# Edits to a minibinder against a PIN domain nuclease

The target was a PIN domain nuclease from Acidobacteriota.

Target sequence: MGGTPGCAEGSFRRARRRGELPAGRTRVLLWPKGARVSRIYWDTMLFIYWLEDHPQFAKRVDAIHSRMQERNDQLLTAAFTIGEVLAGIYRQGKSGSAKQTKEALLSVVSEVVEFTADTAERYGQIRGSLGVAAPDAIHLASAAEAGTDLFLTNDKRLLGKFVRGVQFIASLDTQLF

Starting binder: MTKAEKELFEQALEKLRVYAKQGDKDLDELMESTLRVFRNFTSEEAYEEFKKVLEEEVKKYQQ

The two are predicted to dock like this:
Amino acid sequence: MGGTPGCAEGSFRRARRRGELPAGRTRVLLWPKGARVSRIYWDTMLFIYWLEDHPQFAKRVDAIHSRMQERNDQLLTAAFTIGEVLAGIYRQGKSGSAKQTKEALLSVVSEVVEFTADTAERYGQIRGSLGVAAPDAIHLASAAEAGTDLFLTNDKRLLGKFVRGVQFIASLDTQLF
Amino acid sequence: MTKAEKELFEQALEKLRVYAKQGDKDLDELMESTLRVFRNFTSEEAYEEFKKVLEEEVKKYQQ
Repeated sequence: MGGTPGCAEGSFRRARRRGELPAGRTRVLLWPKGARVSRIYWDTMLFIYWLEDHPQFAKRVDAIHSRMQERNDQLLTAAFTIGEVLAGIYRQGKSGSAKQTKEALLSVVSEVVEFTADTAERYGQIRGSLGVAAPDAIHLASAAEAGTDLFLTNDKRLLGKFVRGVQFIASLDTQLF
Repeated sequence: MTKAEKELFEQALEKLRVYAKQGDKDLDELMESTLRVFRNFTSEEAYEEFKKVLEEEVKKYQQ
């Protein structure tokens, strides 16, 4: 597993090793024993900030991910997320890096939520009742169908929305991490 | 409670009140799922206080 030193991919080197955490090690917990593993959903922009080493947000996203690994949290996102990230790659004329980018995303995510007919039904309910844009409704529907504890976004307009199946919505500046 | 714990607490109460006013009949289930997640992000002391308040809030709608 080789990577070129000094590129934006360096931010993903730690992420690519997440699935390689030693078996049987007890992580340090600030919470009572027996708490179940949290299911935390990231929208597309968090991955983009991290991939592009965004000057303002990449360090915050990396810190959140490190904390999630310490807590043994599950990272969820949608199949739609992969498409949105790759659309950016193709738009930039970088089709040659699309496979590597997809593999990097899959290496850091615990679960990729498929968009099924049931997901589409929830999308329709969310789109119609909350007035959110289609990409936001797709993410919220995917998170809801998977059962999400915490939905993380940098779009503050989503704060204060309530979606059945998504327990909490928080921004990148949350102090949970 | 920390600021983060208060943020989650307030979000949970508002969500419960909205669903209750809409006539949602699964408030106990909502409370249980909320508490399960809250436990993952809070101290034991905050969890117990939040649980007590949330249980009282649910009772207001179970007339």

All structures and binding effects described here were predicted by computation, and none was measured.

## Y19F

The binder's Y19, in helix 1, lay against target F162 and R164 and hydrogen-bonded to the backbone of the latter. With phenylalanine in its place, the mutant scored above the starting design and became the reference, the design on which further edits were made. F19 still touched both residues. The ring was probably the useful part, and the hydroxyl's bond may not have repaid the cost of removing it from water.

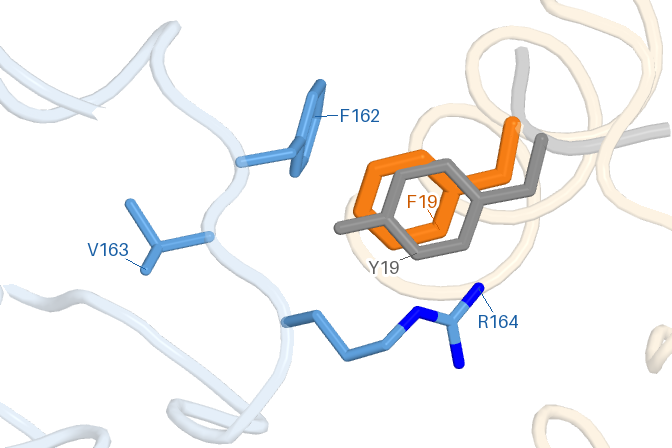
Y19F beside target F162, V163 and R164, with the old side chain in gray, the new one in orange and target residues in blue. In every panel, a dashed line is a polar contact in that particular model; some don't hold up in repeat predictions, and the text doesn't count them.

## K15L

In the reference, K15 of binder helix 1 rested on target F162 and hydrogen-bonded to the backbone and side chain of target Q167. Leucine here scored far below the reference. It preserved the contact with F162 but could not form the bonds, which suggests that lysine's amino group mattered as well as its hydrocarbon stem.

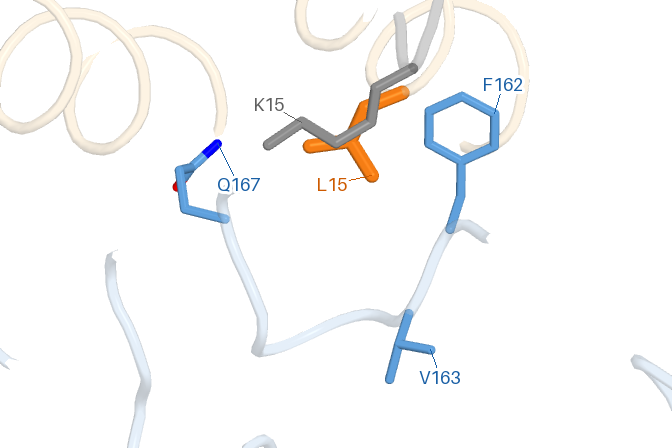
K15L with target F162, V163 and Q167.

## Q11V

Valine replaced the binder's Q11, a helix 1 residue that touched target F168 and hydrogen-bonded to the backbone of target I169. The mutant scored below the reference. V11 still met F168, but the bond was gone, and binder A4 and F41 each lost some packing. A new hydrogen bond between binder D26 and target R164 apparently did not make up for these losses.

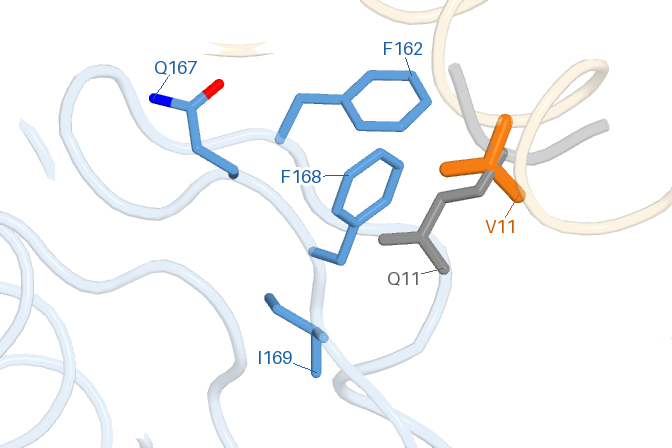
Q11V with target F162, Q167, F168 and I169.

## F41M

F41, in binder helix 2, nestled among target S38, R71, L150, L176 and F177. Changing it to methionine gave a mutant that scored far below the reference. M41 only grazed S38 and R71 and lost the hydrophobic partners altogether. A broad, rigid ring seems to have filled this site in a way that a slender, flexible chain could not.

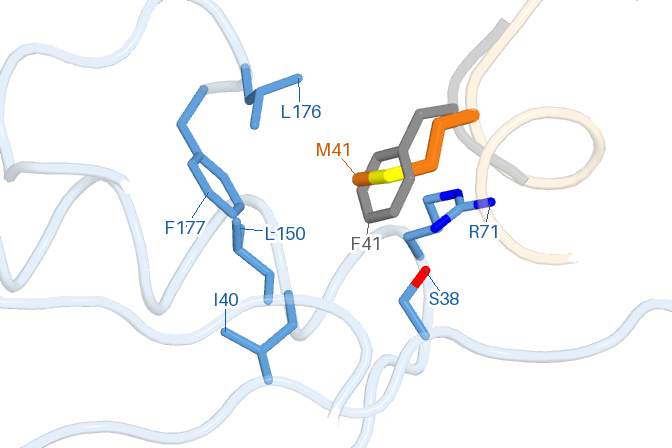
F41M among target S38, I40, R71, L150, L176 and F177.

## L8F

The binder's L8, which sat in helix 1 against target F168 and L176, was enlarged to phenylalanine. This mutant scored far below the reference. F8 retained both partners and also reached target L150, while binder N40 lost its backbone hydrogen bond to target R71. The ring may have crowded the interface and shifted helix 2, at a cost greater than the added contact was worth.

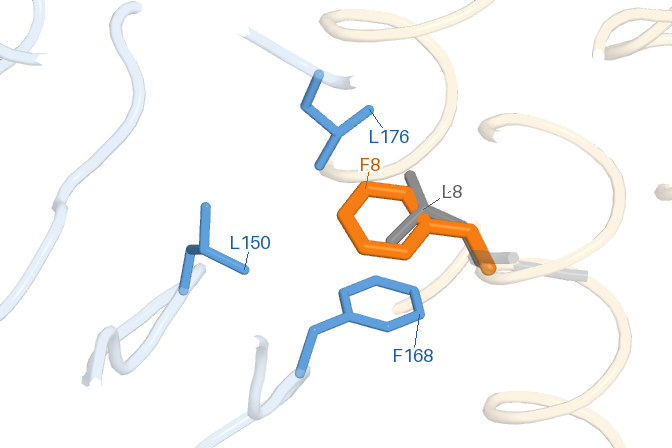
L8F with target L150, F168 and L176.

## L30I

L30 of binder helix 2 had no persistent contact with the target. Its isomer isoleucine scored about level with the reference and was not adopted. I30 brushed target R164, and binder D26 gained a salt bridge to that arginine, but binder S33 lost its hydrogen bond to target Q167. These small changes may have offset one another.

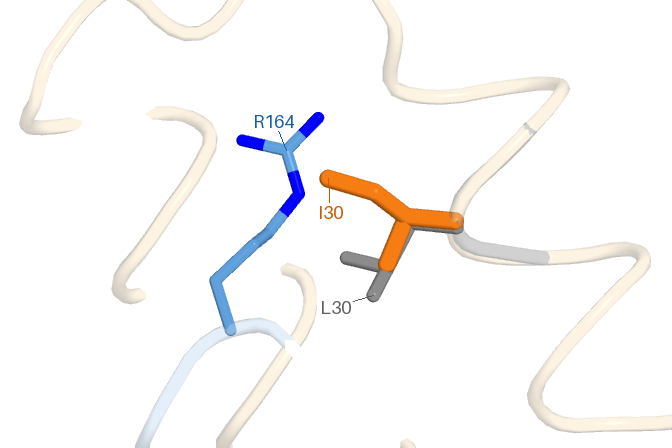
L30I near target R164.

## T34M

Methionine was substituted for T34, which leaned on target F168 from binder helix 2. The mutant scored above the reference and replaced it. M34 touched the same ring, and its longer, less polar side chain plausibly suited the aromatic surface better.

The effect may also have been indirect. Binder K15 gained hydrogen bonds to the backbone of target V163 and V166, although binder K15 and S33 gave up bonds to the side chain of target Q167, and binder F41 lost touch with target L150.

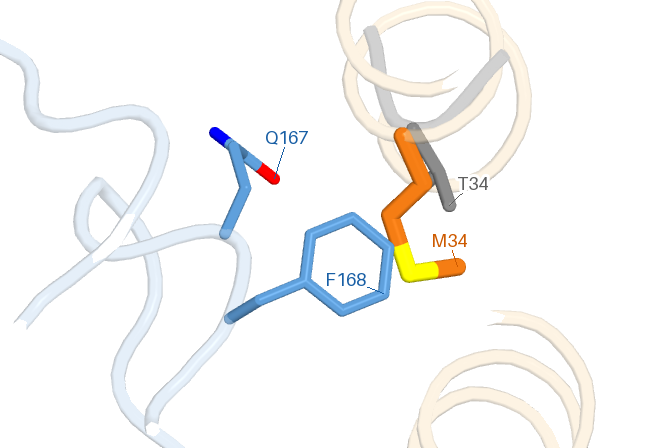
T34M with target Q167 and F168.

## L16I

The binder's L16, in helix 1, made no lasting contact with the target. With isoleucine there, the design scored about the same as the reference, and leucine stayed. I16 likewise found no steady partner, as might be expected of a conservative edit outside the contact surface.

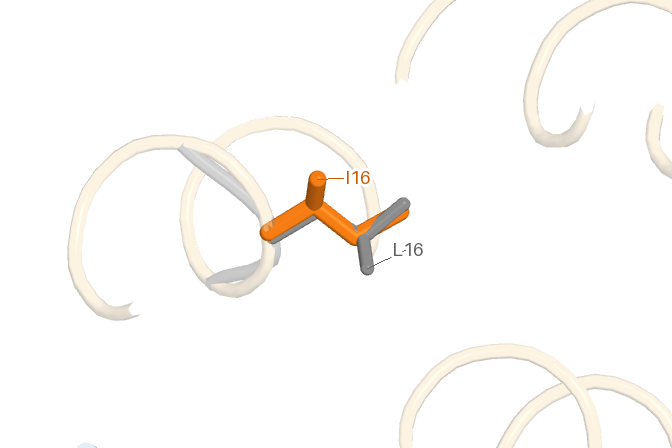
L16I, with no target residue close enough to be drawn.

## L8E

This edit put glutamate in place of binder L8, the helix 1 neighbor of target F168 and L176. The mutant scored far below the reference. It could not be placed on the target with confidence, so no new contacts could be assigned. A likely cause was the penalty for burying a negative charge between nonpolar side chains.

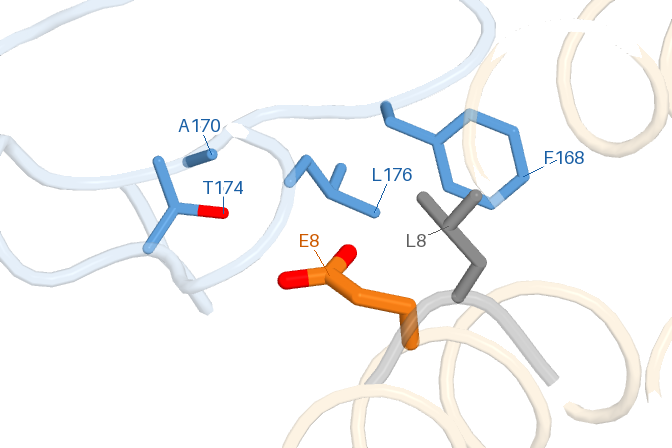
L8E with target F168, A170, T174 and L176.

## F50A

F50 lay in binder helix 3 and did not steadily touch the target. Trimmed to alanine, it gave a mutant that scored above the reference and was carried forward. A50 made no steady contact either. Elsewhere, binder R36 came to rest against target R36, and binder F38 drew away from target F168. The helices may have settled differently, but the contacts do not explain the gain.

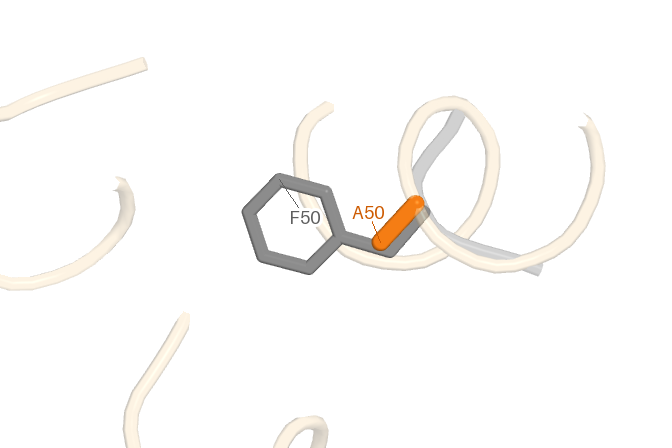
F50A, with no target residue near enough to be shown.

## K15N

By now K15 of binder helix 1 lay across target F162 and hydrogen-bonded to the backbone of target V163, V166 and Q167. An asparagine mutant scored below the reference. N15 kept only the F162 contact, and binder E7 no longer packed against target T174. Although asparagine can donate hydrogen bonds, it was probably too short to reach this stretch of backbone.

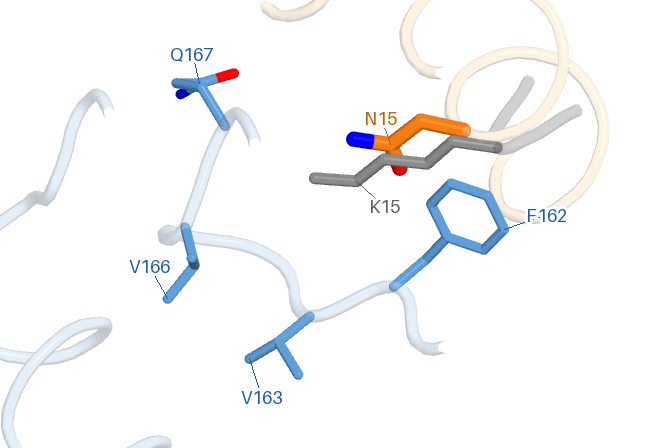
K15N with target F162, V163, V166 and Q167.

## K15V

The same binder lysine, with its F162 contact and its bonds to the target backbone, was next changed to valine. The result scored far below the reference. V15 touched target F162 but made no bonds, while binder V18 lost its packing against F162 and binder E7 its packing against target T174. As with leucine and asparagine, the missing amino group was the likely problem, perhaps compounded by valine's poor fit in helices.

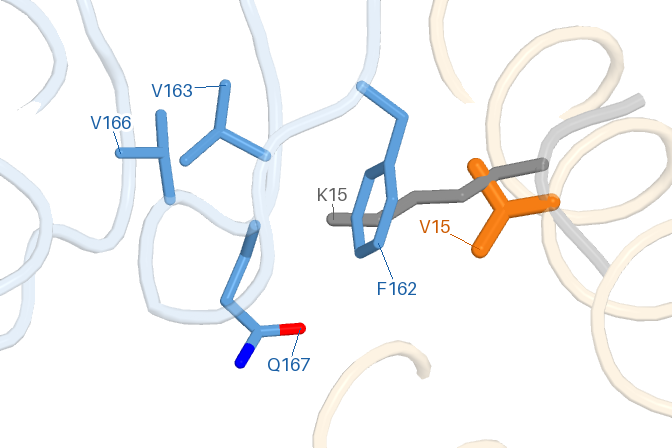
K15V beside target F162, V163, V166 and Q167.

## L30F

In the current reference, L30 of binder helix 2 lay against target R164. Phenylalanine at this position scored below the reference. The ring met target F162 instead, and binder E14 and E7 lost their contacts with target F162 and T174, respectively. Binder S33, F38 and F41 gained contacts with target Q167, F168 and I40, in that order. The extra bulk may have favored helix 2 at the expense of helix 1.

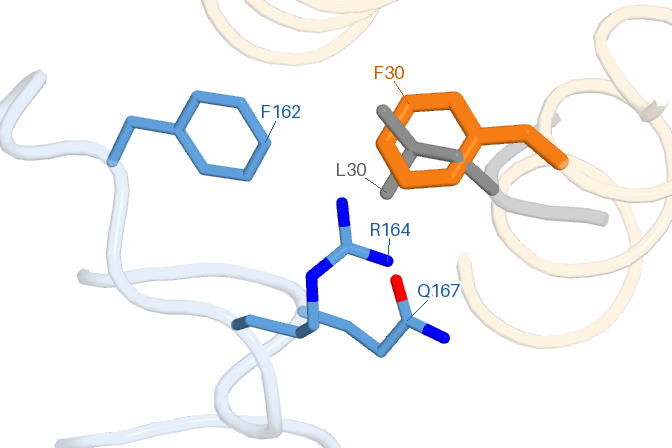
L30F with target F162, R164 and Q167.

## F19M

The binder's F19, spanning target F162 and R164 from helix 1, was exchanged for methionine. This mutant scored below the reference. M19 held on to F162 alone, and packing was also lost between binder L30 and target R164 and between binder E7 and target T174. Both tyrosine and phenylalanine had reached the arginine, so a flat aromatic face probably offered something that hydrophobicity alone did not.

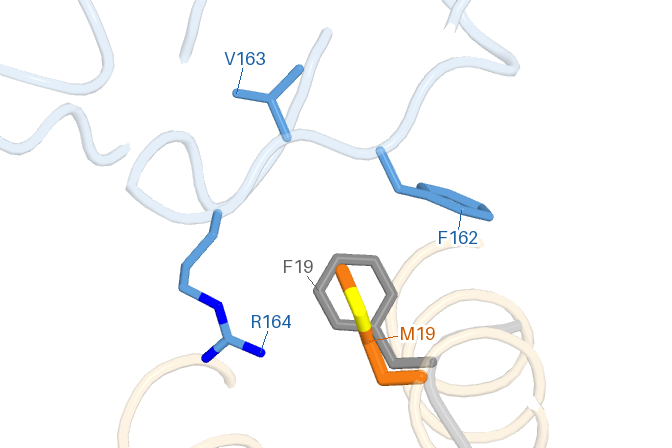
F19M with target F162, V163 and R164.

## L8M

Methionine took the place of L8 in binder helix 1, against target F168 and L176. The mutant scored roughly even with the reference, which was retained. M8 kept both partners, though binder E7 lost its hydrogen bond and packing with target T174. Set beside phenylalanine and glutamate, this result suggested a site suited to nonpolar side chains of moderate size.

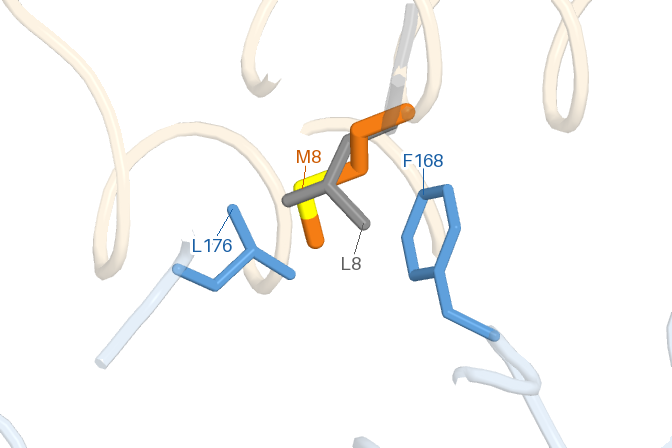
L8M with target F168 and L176.

## R36K

The binder's R36, in helix 2, formed a salt bridge with target D149 but also lay against the like-charged target R36. Lysine scored on a par with the reference and was not kept. K36 had no stable target contact, while binder R39 gained a backbone hydrogen bond with target R36. Losing an attraction and a repulsion together may have left the balance unchanged.

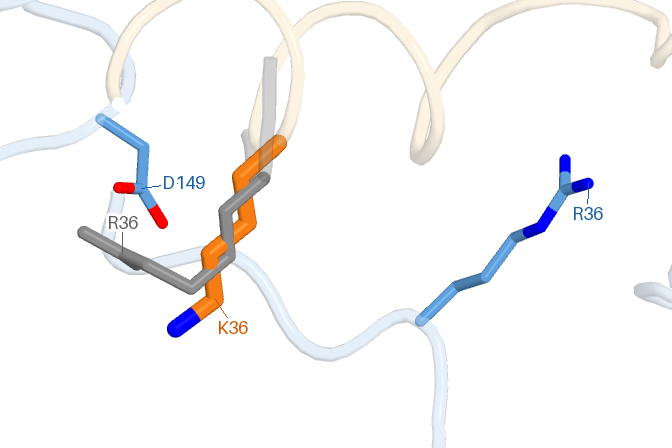
Binder edit R36K with target R36 and D149.

## S33A

S33 of binder helix 2 made only glancing contact with target Q167. The alanine mutant scored about the same as the reference, so serine remained. A33 touched Q167 just as lightly, and the charges of binder R36 and target R36 were no longer close. The serine hydroxyl, which had already lost its bond to the target, appeared dispensable.

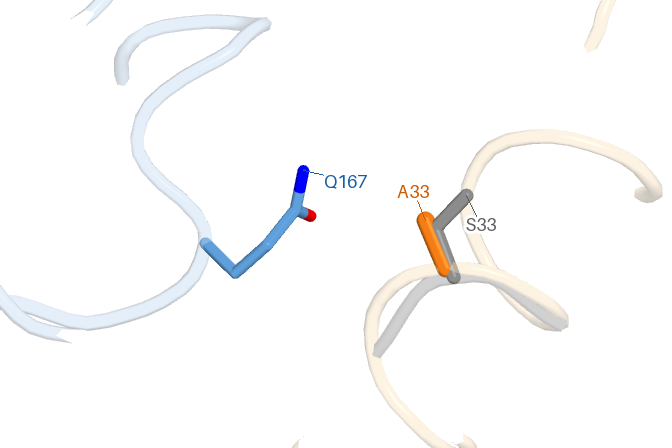
S33A near target Q167.

## V37I

The binder's V37 fitted against target D149, Q167 and F168 from helix 2. Isoleucine, larger by one carbon, scored below the reference. I37 touched the same residues, so the contacts give no clear reason for the decline. There may have been too little room for the extra carbon.

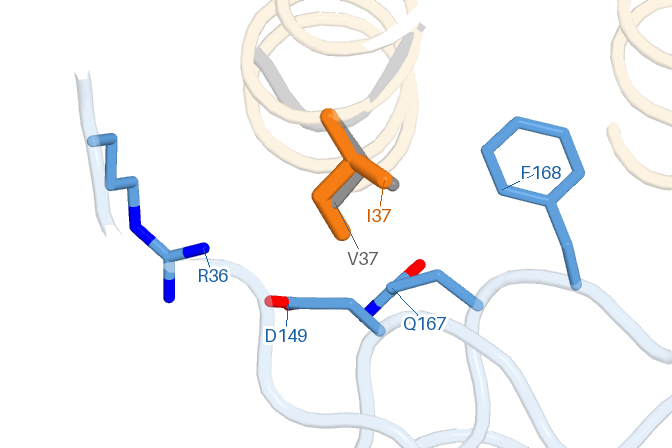
V37I with target R36, D149, Q167 and F168.

## Y19F, T34M and F50A together

The best design overall carried Y19F, T34M and F50A. It scored far above the starting binder, and its interface was predicted with confidence.

Final binder: MTKAEKELFEQALEKLRVFAKQGDKDLDELMESMLRVFRNFTSEEAYEEAKKVLEEEVKKYQQ

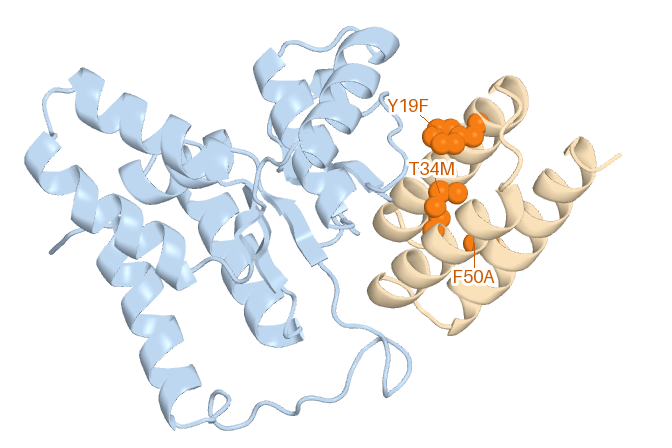
The whole final complex, with the target in pale blue, the binder in pale orange and the side chains changed by Y19F, T34M and F50A as orange spheres.

## What the predictions favored

The predictions favored a binder whose first two helices covered the target's F162, F168 and L176 with well-fitted nonpolar groups. On the binder, this meant phenylalanine at 19 against target F162 and R164, phenylalanine at 41 among target S38, R71 and L176, leucine or methionine at 8, methionine at 34 and valine at 37. Long polar side chains that reached the target backbone were also favored, namely glutamine at 11 and especially lysine at 15. Binder positions 16, 33 and 36 tolerated the modest edits tried, and alanine was preferred at 50 for reasons that remained unclear.

For predicted binding, the edits to avoid were a negative charge or an aromatic ring at binder position 8, added bulk at 30 or 37, loss of the ring at 19 or 41, and shorter side chains at 11 or 15 that gave up hydrogen bonds to the target backbone.